# Fitting an antibody to the surface of CspG

How can a protein cover exposed aromatic rings while also accommodating the charged side chains around them? Rings favor nonpolar company, but a charge taken out of water needs a polar partner. This is the problem posed by the cold shock-like protein CspG of Escherichia coli, approached here with an antibody Fv.

Target sequence: MSNKMTGLVKWFNADKGFGFITPDDGSKDVFVHFTAIQSNEFRTLNENQKVEFSIEQGQRGPAAANVVTL

Starting antibody: VH: EVQLVESGGGLVKPGGSLRLSCAASGFTFSDFDFHWVRQTPEKRLEWVATIRVLTGKTYFPDSVKGRFTISRDNAKNSLYLQMNSLRAEDTAVYYCARERPSPDAGDIGSRFVWGQGTTVTVSS VL: DIVMTQTPLSLSVTPGQPASISCKSSQRLLDELGYNLLNWYLQKPGQSPQLLIYYASKRESGVPDRFSGSGSGTDFTLKISRVEAEDVGVYYCMQDYDSPYTFGGGTKVEIK

This is the structural model for those sequences.
């Protein structure tokens, strides 16, 4: 089942390679690690970047997966 | 099985140079940040270098800044520490370490995976 | 630099008895996400350090549940509910909140 969602990057720390996405549906902010980003050129995100993603359970709770910039 | 194997330690005179290597296997090397951590003869642990995979930026404490450099070669799955202008206080066992967070979105958290260590002795 | 102060410097513990190790940091280790960036390592004799606890209270996979971490901000504690022979070694706390990353001075745990 596809749990694809959209949202805006709340912030992203490019040095440590992680940040948070605020889902458009109003649910809780979701952790994103740079390795979840499906771009070969840029594995960073910018504040307010629109993204599509799914949610998976990580060690620290739910985390974004298959993140695509829109 | 995750492995980190350090090499290149030895005896060197003050003012000399040494290059440490860390060969990695059992994981996707290019997904992780790496560090060097040393343990003094008094058993104190001191972080001495970081390289961030995403940005390529490197970080050092003041005690080694300007004398040590850290680099990685993703094609060889290898991490390096170049140590210049060595001093007696640089005598230690040097460990390479893989840092968190895990690249997986699963329930495996980041963990420091330490190598076996390589001994550097700086003395006249 | 963030100074990490461990107490005690050593413990001699009767097998089966509890042990408690304190780690205090010179500044708060709570990040903007609500995590305490405080880790506990054990170095057994002749071995490299191994991770026991991360985020102050999370057990690493494979670590027995007799190990527990607690605390927040600047005051942290590692507890061993029943010390076993395999638990001997030197315990270190470590912060990865801010550069340079720093370790506590270590606590040696022995069986007596």

Every structure and outcome here is computed, so "better" and "worse" reflect predictions rather than measured affinities. Numbering is sequential along each chain. Each round applies its swaps to the baseline, the best design so far. The starting antibody has no reliably modelled position on the target.

## The heavy-chain loops and their light-chain neighbors

What comes of heavy-chain S30Q + L54I, in CDR-H1 and CDR-H2, with the light-chain framework swap Y54N? The design scores about level with the baseline. A longer polar side chain, a rebranched hydrophobic one and a lost ring leave the placement uncertain, and none is kept.

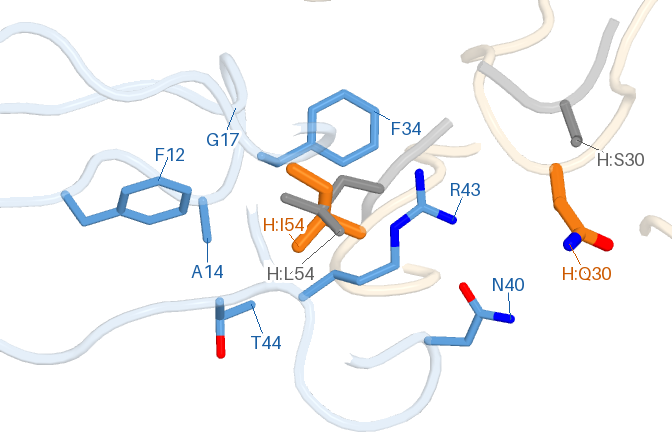
Heavy-chain L54I + S30Q are shown with target F34, R43 and T44, with old side chains gray, new ones orange and target residues blue. In every panel, a dashed line is a polar contact in that particular model; the discussion ignores those that don't recur across predictions.

What if small side chains in CDR-H2 and CDR-H3 become aromatic, through heavy-chain T55Y + A105W + G106Y? This version is predicted to bind worse. Rings offer broad nonpolar surfaces, but no dependable pose emerges to show where they would lie.

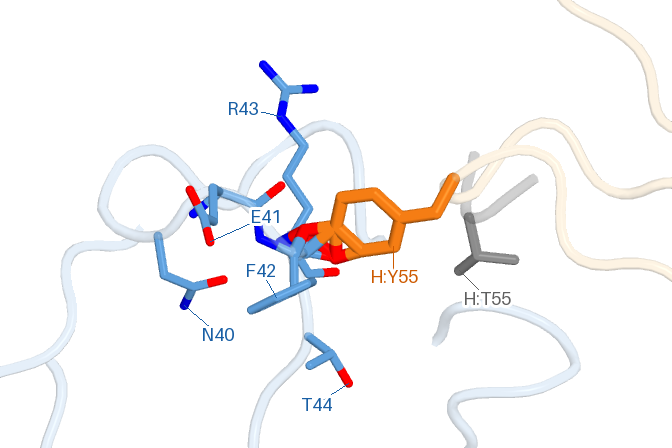
Heavy-chain T55Y appears with target F42, R43 and T44, the old binder overlaid on the new pose.

How do heavy-chain D31H + L54E fare with light-chain Y55A? They score below the baseline. CDR-H1 loses an acid, CDR-H2 gains one in place of leucine, and CDR-L2 loses a ring. Without trustworthy contacts, the cause stays open.

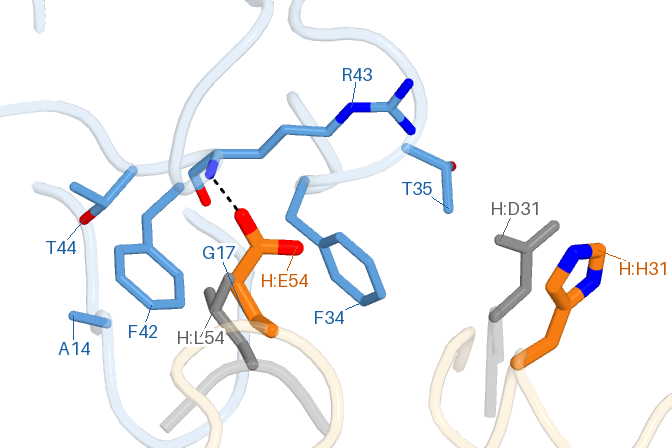
Heavy-chain L54E + D31H are drawn with target F34, T35 and R43.

What follows from heavy-chain L54A + S102A + A105Q? Predicted binding is worse. The swaps trim nonpolar surface from CDR-H2 and relocate a polar group within CDR-H3, and the antibody's position remains unsettled.

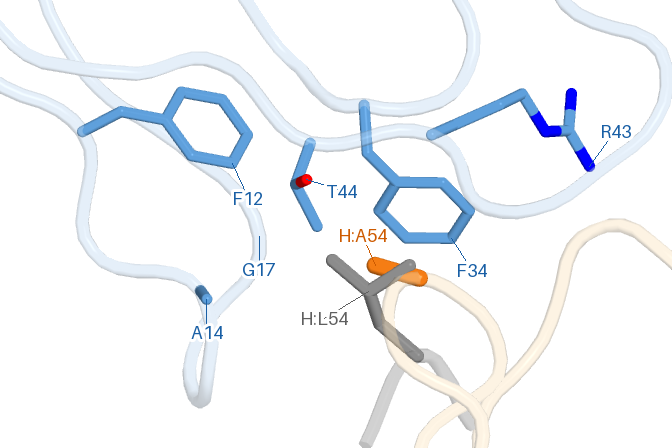
Heavy-chain L54A is shown with target F12, A14 and F34.

And heavy-chain A105F + D107L + I108Y, all in CDR-H3? The result scores below the baseline. The loop gains two rings and sheds a negative charge without finding a clear place on the target.

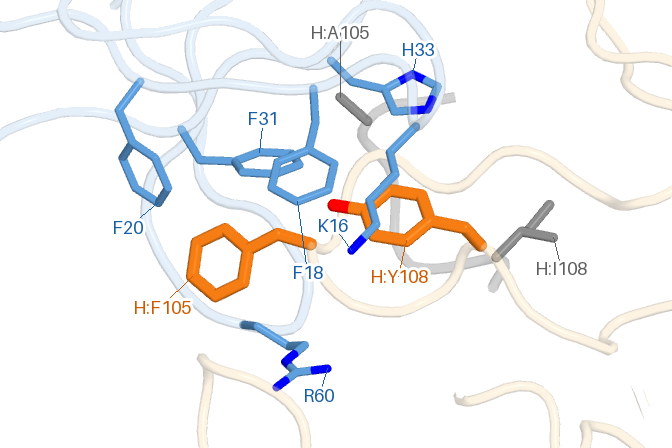
Heavy-chain A105F + I108Y appear with target F18, F20 and F31, the old binder overlaid on the new pose.

What do heavy-chain R52Y + G109N + S110L do? Predicted binding is essentially unchanged. CDR-H2 trades a positive charge for a ring and CDR-H3 gains bulk, but the pose stays unresolved and the baseline stands.

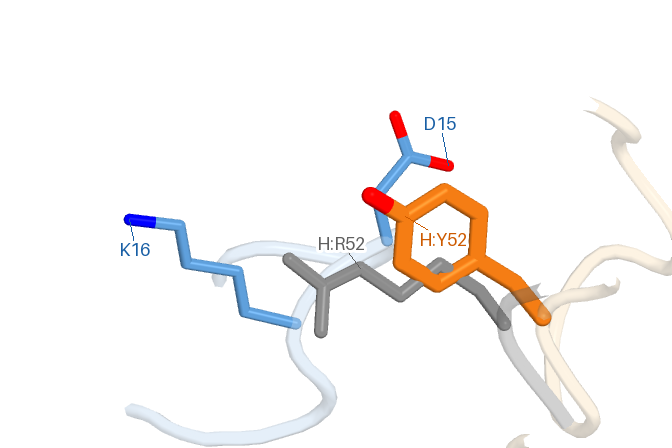
Heavy-chain R52Y is drawn with target D15 and K16.

How about heavy-chain R52Y + I108E with light-chain Y55W? This round also scores near the baseline and is set aside. The same tyrosine now comes with an acid in CDR-H3 and a larger ring system in CDR-L2, again with no reliable contacts.

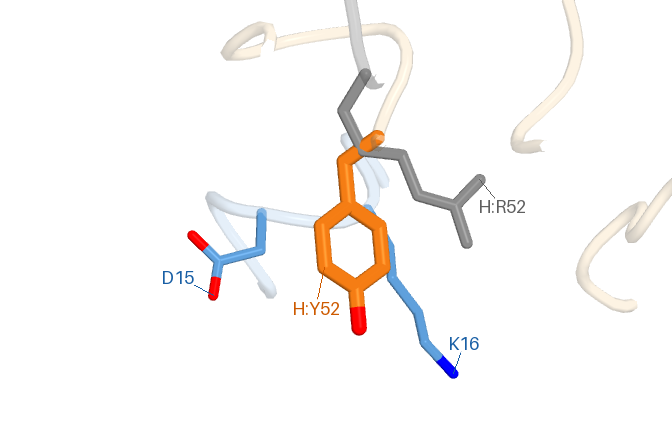
Target D15 and K16 accompany this round's heavy-chain R52Y.

What happens with heavy-chain P101Q + G109T and light-chain L33F? The prediction hardly moves. Replacing proline and glycine alters the backbone shapes open to CDR-H3, and CDR-L1 gains a ring, yet the placement remains doubtful.

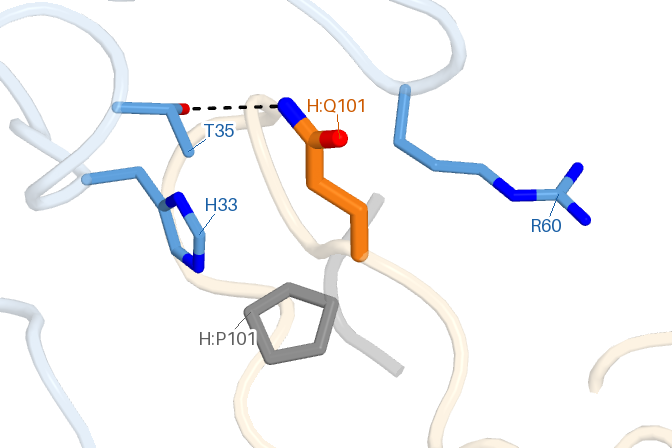
Heavy-chain P101Q is shown with target H33, T35 and R60.

Where do heavy-chain L54I + P103K and light-chain E32L lead? The design is predicted to bind worse. Adding lysine to CDR-H3 and removing glutamate from CDR-L1 makes it more positive, though no firm pose links that to the result.

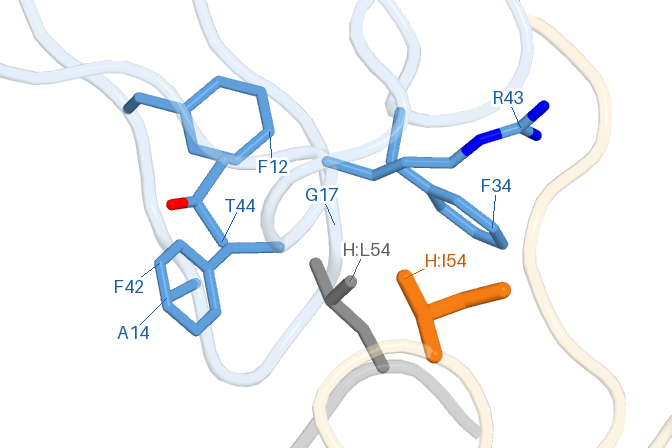
Heavy-chain L54I appears with target F12, F34 and R43.

What is the effect of heavy-chain L54Q + T55S + G106W? Together they score below the baseline. CDR-H2 becomes more polar while CDR-H3 gains a bulky indole, and the model is too uncertain to separate their effects.

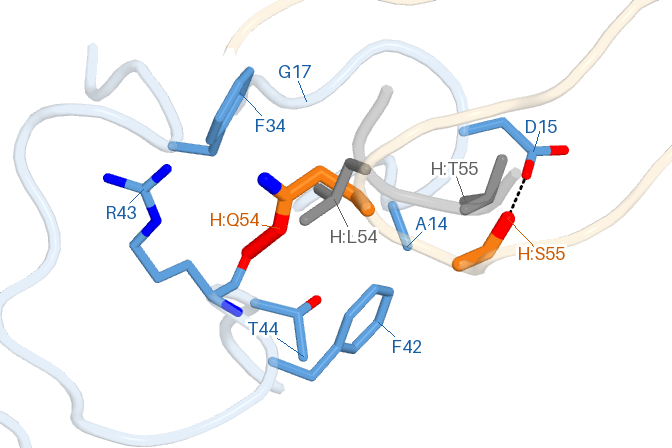
Heavy-chain L54Q + T55S are drawn with target A14, D15 and F34.

How does the antibody respond to heavy-chain D31H + G106T + G109Q? It is predicted to bind worse. It gives up a CDR-H1 acid and two flexible CDR-H3 glycines without settling on the target. The starting sequence is still the baseline.

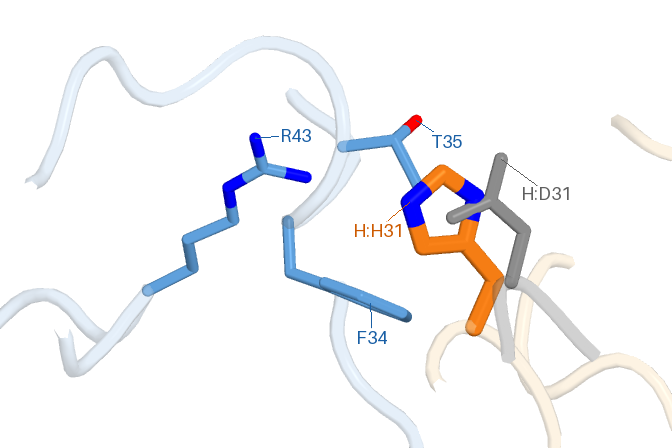
Heavy-chain D31H is shown with target F34, T35 and R43.

## CDR-H2 and CDR-H3

What do heavy-chain K57R + R100F + G106W bring? The design is predicted to bind better and becomes the baseline.

A credible pose now appears. In CDR-H3, heavy-chain F100 rests against target H33, and heavy-chain W106 against target F31. In CDR-H2, heavy-chain R57 only grazes target D15. Pairing rings with rings plausibly helps by hiding nonpolar surface from water. No single swap can take the credit, however, and the same tryptophan was part of an earlier losing combination.

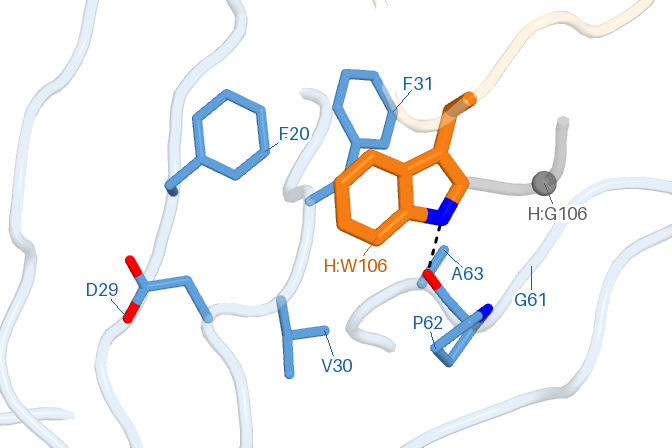
Heavy-chain G106W appears with target F20, F31 and P62, the old binder overlaid on the new pose.

What happens on adding heavy-chain L54Y + T55V + I108W? The design probably scores below the baseline, and the swaps are dropped.

Heavy-chain L54 lies against target F34, R43 and T44. Tyrosine keeps these neighbors, reaches others including target F12 and F42, and hydrogen-bonds to target T44 and the R43 backbone. Heavy-chain V55, like the threonine before it, makes only glancing contact. Heavy-chain I108 merely brushes target R60, whereas tryptophan spreads over target W11, F18, F20 and F31.

Elsewhere, target K16 gains a salt bridge with heavy-chain E99 but loses its hydrogen bond to the light-chain D96 backbone, and heavy-chain F100 leaves target H33. The larger rings may disturb the surrounding fit, but the contacts do not clearly explain the outcome.

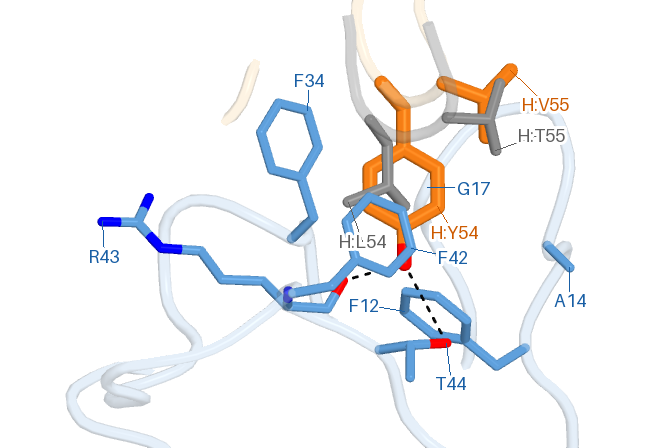
Heavy-chain L54Y + T55V are drawn with target F12, F34, R43 and T44.

How do heavy-chain R52K + S102G + A105P compare? They score far above the baseline, and all are carried forward.

Heavy-chain R52 forms a salt bridge with target D15 but sits close to the like-charged target K16. Lysine stays against target D15 and hydrogen-bonds to its backbone, without that repulsive pairing. Heavy-chain A105 has no stable partner, while proline nestles against target E56, G58 and A63. Heavy-chain position 102 makes no lasting contact as either serine or glycine.

The pose also shifts. Heavy-chain D31 gains a salt bridge with target R43, and heavy-chain T55 settles onto target A14 and D15, while heavy-chain F100 and P101 release target H33 and F18, respectively. Relieved repulsion and a reshaped CDR-H3 are both plausible contributors.

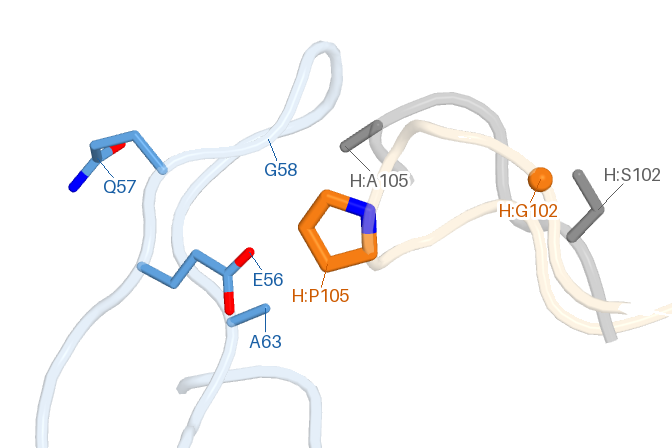
Heavy-chain A105P + S102G appear with target E56, G58 and A63, the old binder overlaid on the new pose.

## The loops around target R43 and R60

What results from heavy-chain L54I with light-chain K58E + Y97K? The design is predicted to bind far worse, so the baseline stays.

In the current pose, heavy-chain L54 touches target F12, A14, F34, R43 and T44, and isoleucine keeps all but T44. In CDR-L2, light-chain K58 hydrogen-bonds to target Q59, which glutamate scarcely reaches. Light-chain position 97, in CDR-L3, has no steady partner before or after.

Although CDR-H3 gains some contacts, light-chain L33 loses its hold on target F20 and F31 and its backbone hydrogen bond to target R60. Uncovering those rings may be costly. The isoleucine cannot be singled out, especially as it also appeared in a neutral round.

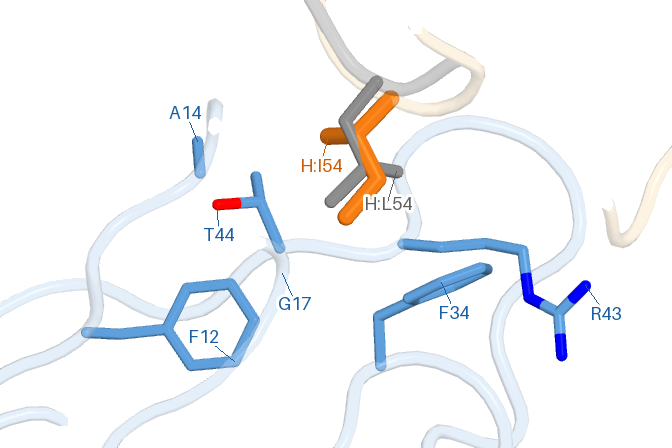
Heavy-chain L54I is shown with target F12, A14, F34, R43 and T44.

What about heavy-chain R57K + F100H + P105A? The design scores roughly even with the baseline and is not adopted.

The salt bridge from heavy-chain R57 to target D15 fades to a light touch with lysine. Heavy-chain H100 meets target H33, where phenylalanine had no steady contact. Heavy-chain A105 lies against target F31 instead of the proline's partners, target E56, G58 and A63. As the pose shifts, the backbones of heavy-chain P101 and G102 gain hydrogen bonds to target H33 and K16, respectively. These gains may offset the losses, which suggests that neither the arginine nor the proline is indispensable.

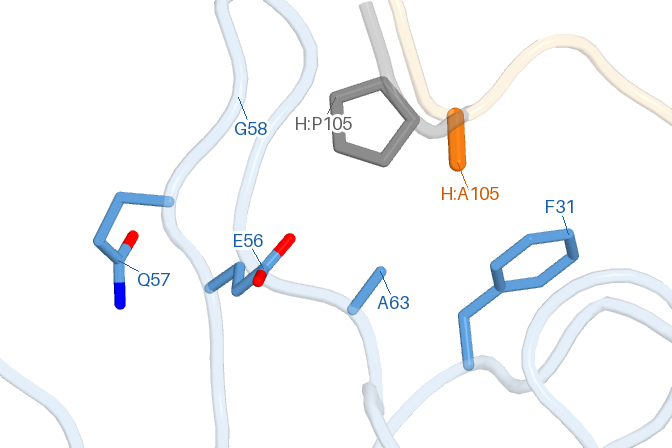
Heavy-chain P105A is drawn with target F31, E56, G58 and A63.

What changes with heavy-chain S30K + V53I and light-chain Y35D? The design is predicted to bind better and becomes the baseline.

Heavy-chain K30 keeps the serine's hydrogen bond to target R43, made through the backbone. Heavy-chain I53 leans on target F34, as valine did. The clearest chemical change is in CDR-L1, where light-chain Y35 lay against target R60 and aspartate now forms a salt bridge with it.

Heavy-chain D104 also moves its packing from target Q59 to R60, and heavy-chain W106 gains a hydrogen bond to the target P62 backbone. A better match to target R60 is a reasonable explanation, though the aspartate is never tested alone.

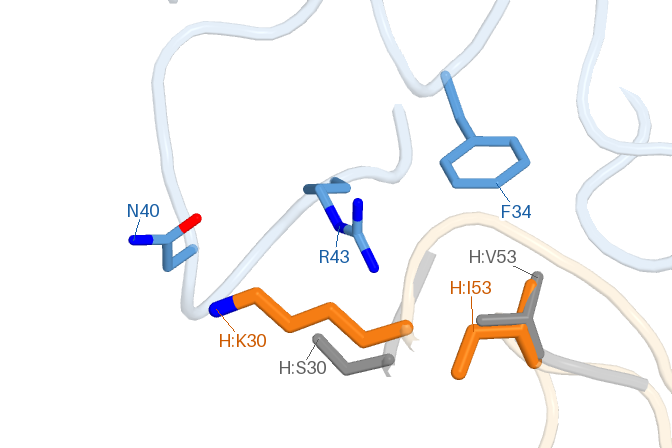
Heavy-chain V53I + S30K appear with target F34, N40 and R43.

## The whole interface

That design is the best overall. It carries heavy-chain S30K + R52K + V53I + K57R + R100F + S102G + A105P + G106W and light-chain Y35D. It scores far above the start, and its interface is modelled with moderate confidence.

Final antibody: VH: EVQLVESGGGLVKPGGSLRLSCAASGFTFKDFDFHWVRQTPEKRLEWVATIKILTGRTYFPDSVKGRFTISRDNAKNSLYLQMNSLRAEDTAVYYCAREFPGPDPWDIGSRFVWGQGTTVTVSS VL: DIVMTQTPLSLSVTPGQPASISCKSSQRLLDELGDNLLNWYLQKPGQSPQLLIYYASKRESGVPDRFSGSGSGTDFTLKISRVEAEDVGVYYCMQDYDSPYTFGGGTKVEIK

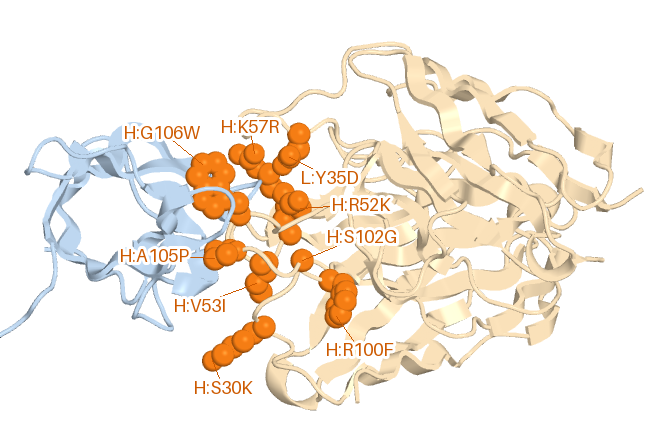
The final complex shows the target in pale blue and the antibody in pale orange, with side chains that differ from the start as orange spheres.

The predictions favor nonpolar cover for the target's aromatic face. Heavy-chain W106 covers target F20 and F31 while hydrogen-bonding to the backbone of target G61 and P62. Aliphatic side chains complete the cover, with heavy-chain I108 on target F18, F31 and H33, and light-chain L33 on target F18, F20 and F31. A second patch, around target F34, takes heavy-chain I53 and L54.

Around these patches, the models favor complementary charges and hydrogen bonds. Light-chain D35 and heavy-chain D107 pair with target R60, heavy-chain D31 with target R43, and light-chain E32 with target K16. Target D15 receives hydrogen bonds from heavy-chain T55 and Y59, with heavy-chain K52 alongside.

The cautions are tentative because every swap came in a group. No round that replaces heavy-chain L54 or removes heavy-chain D31, heavy-chain D107 or light-chain E32 scores above its baseline. The predictions therefore favor keeping that leucine and those acids, avoiding positive charge close to target K16, and not adding large rings merely to touch more of the target.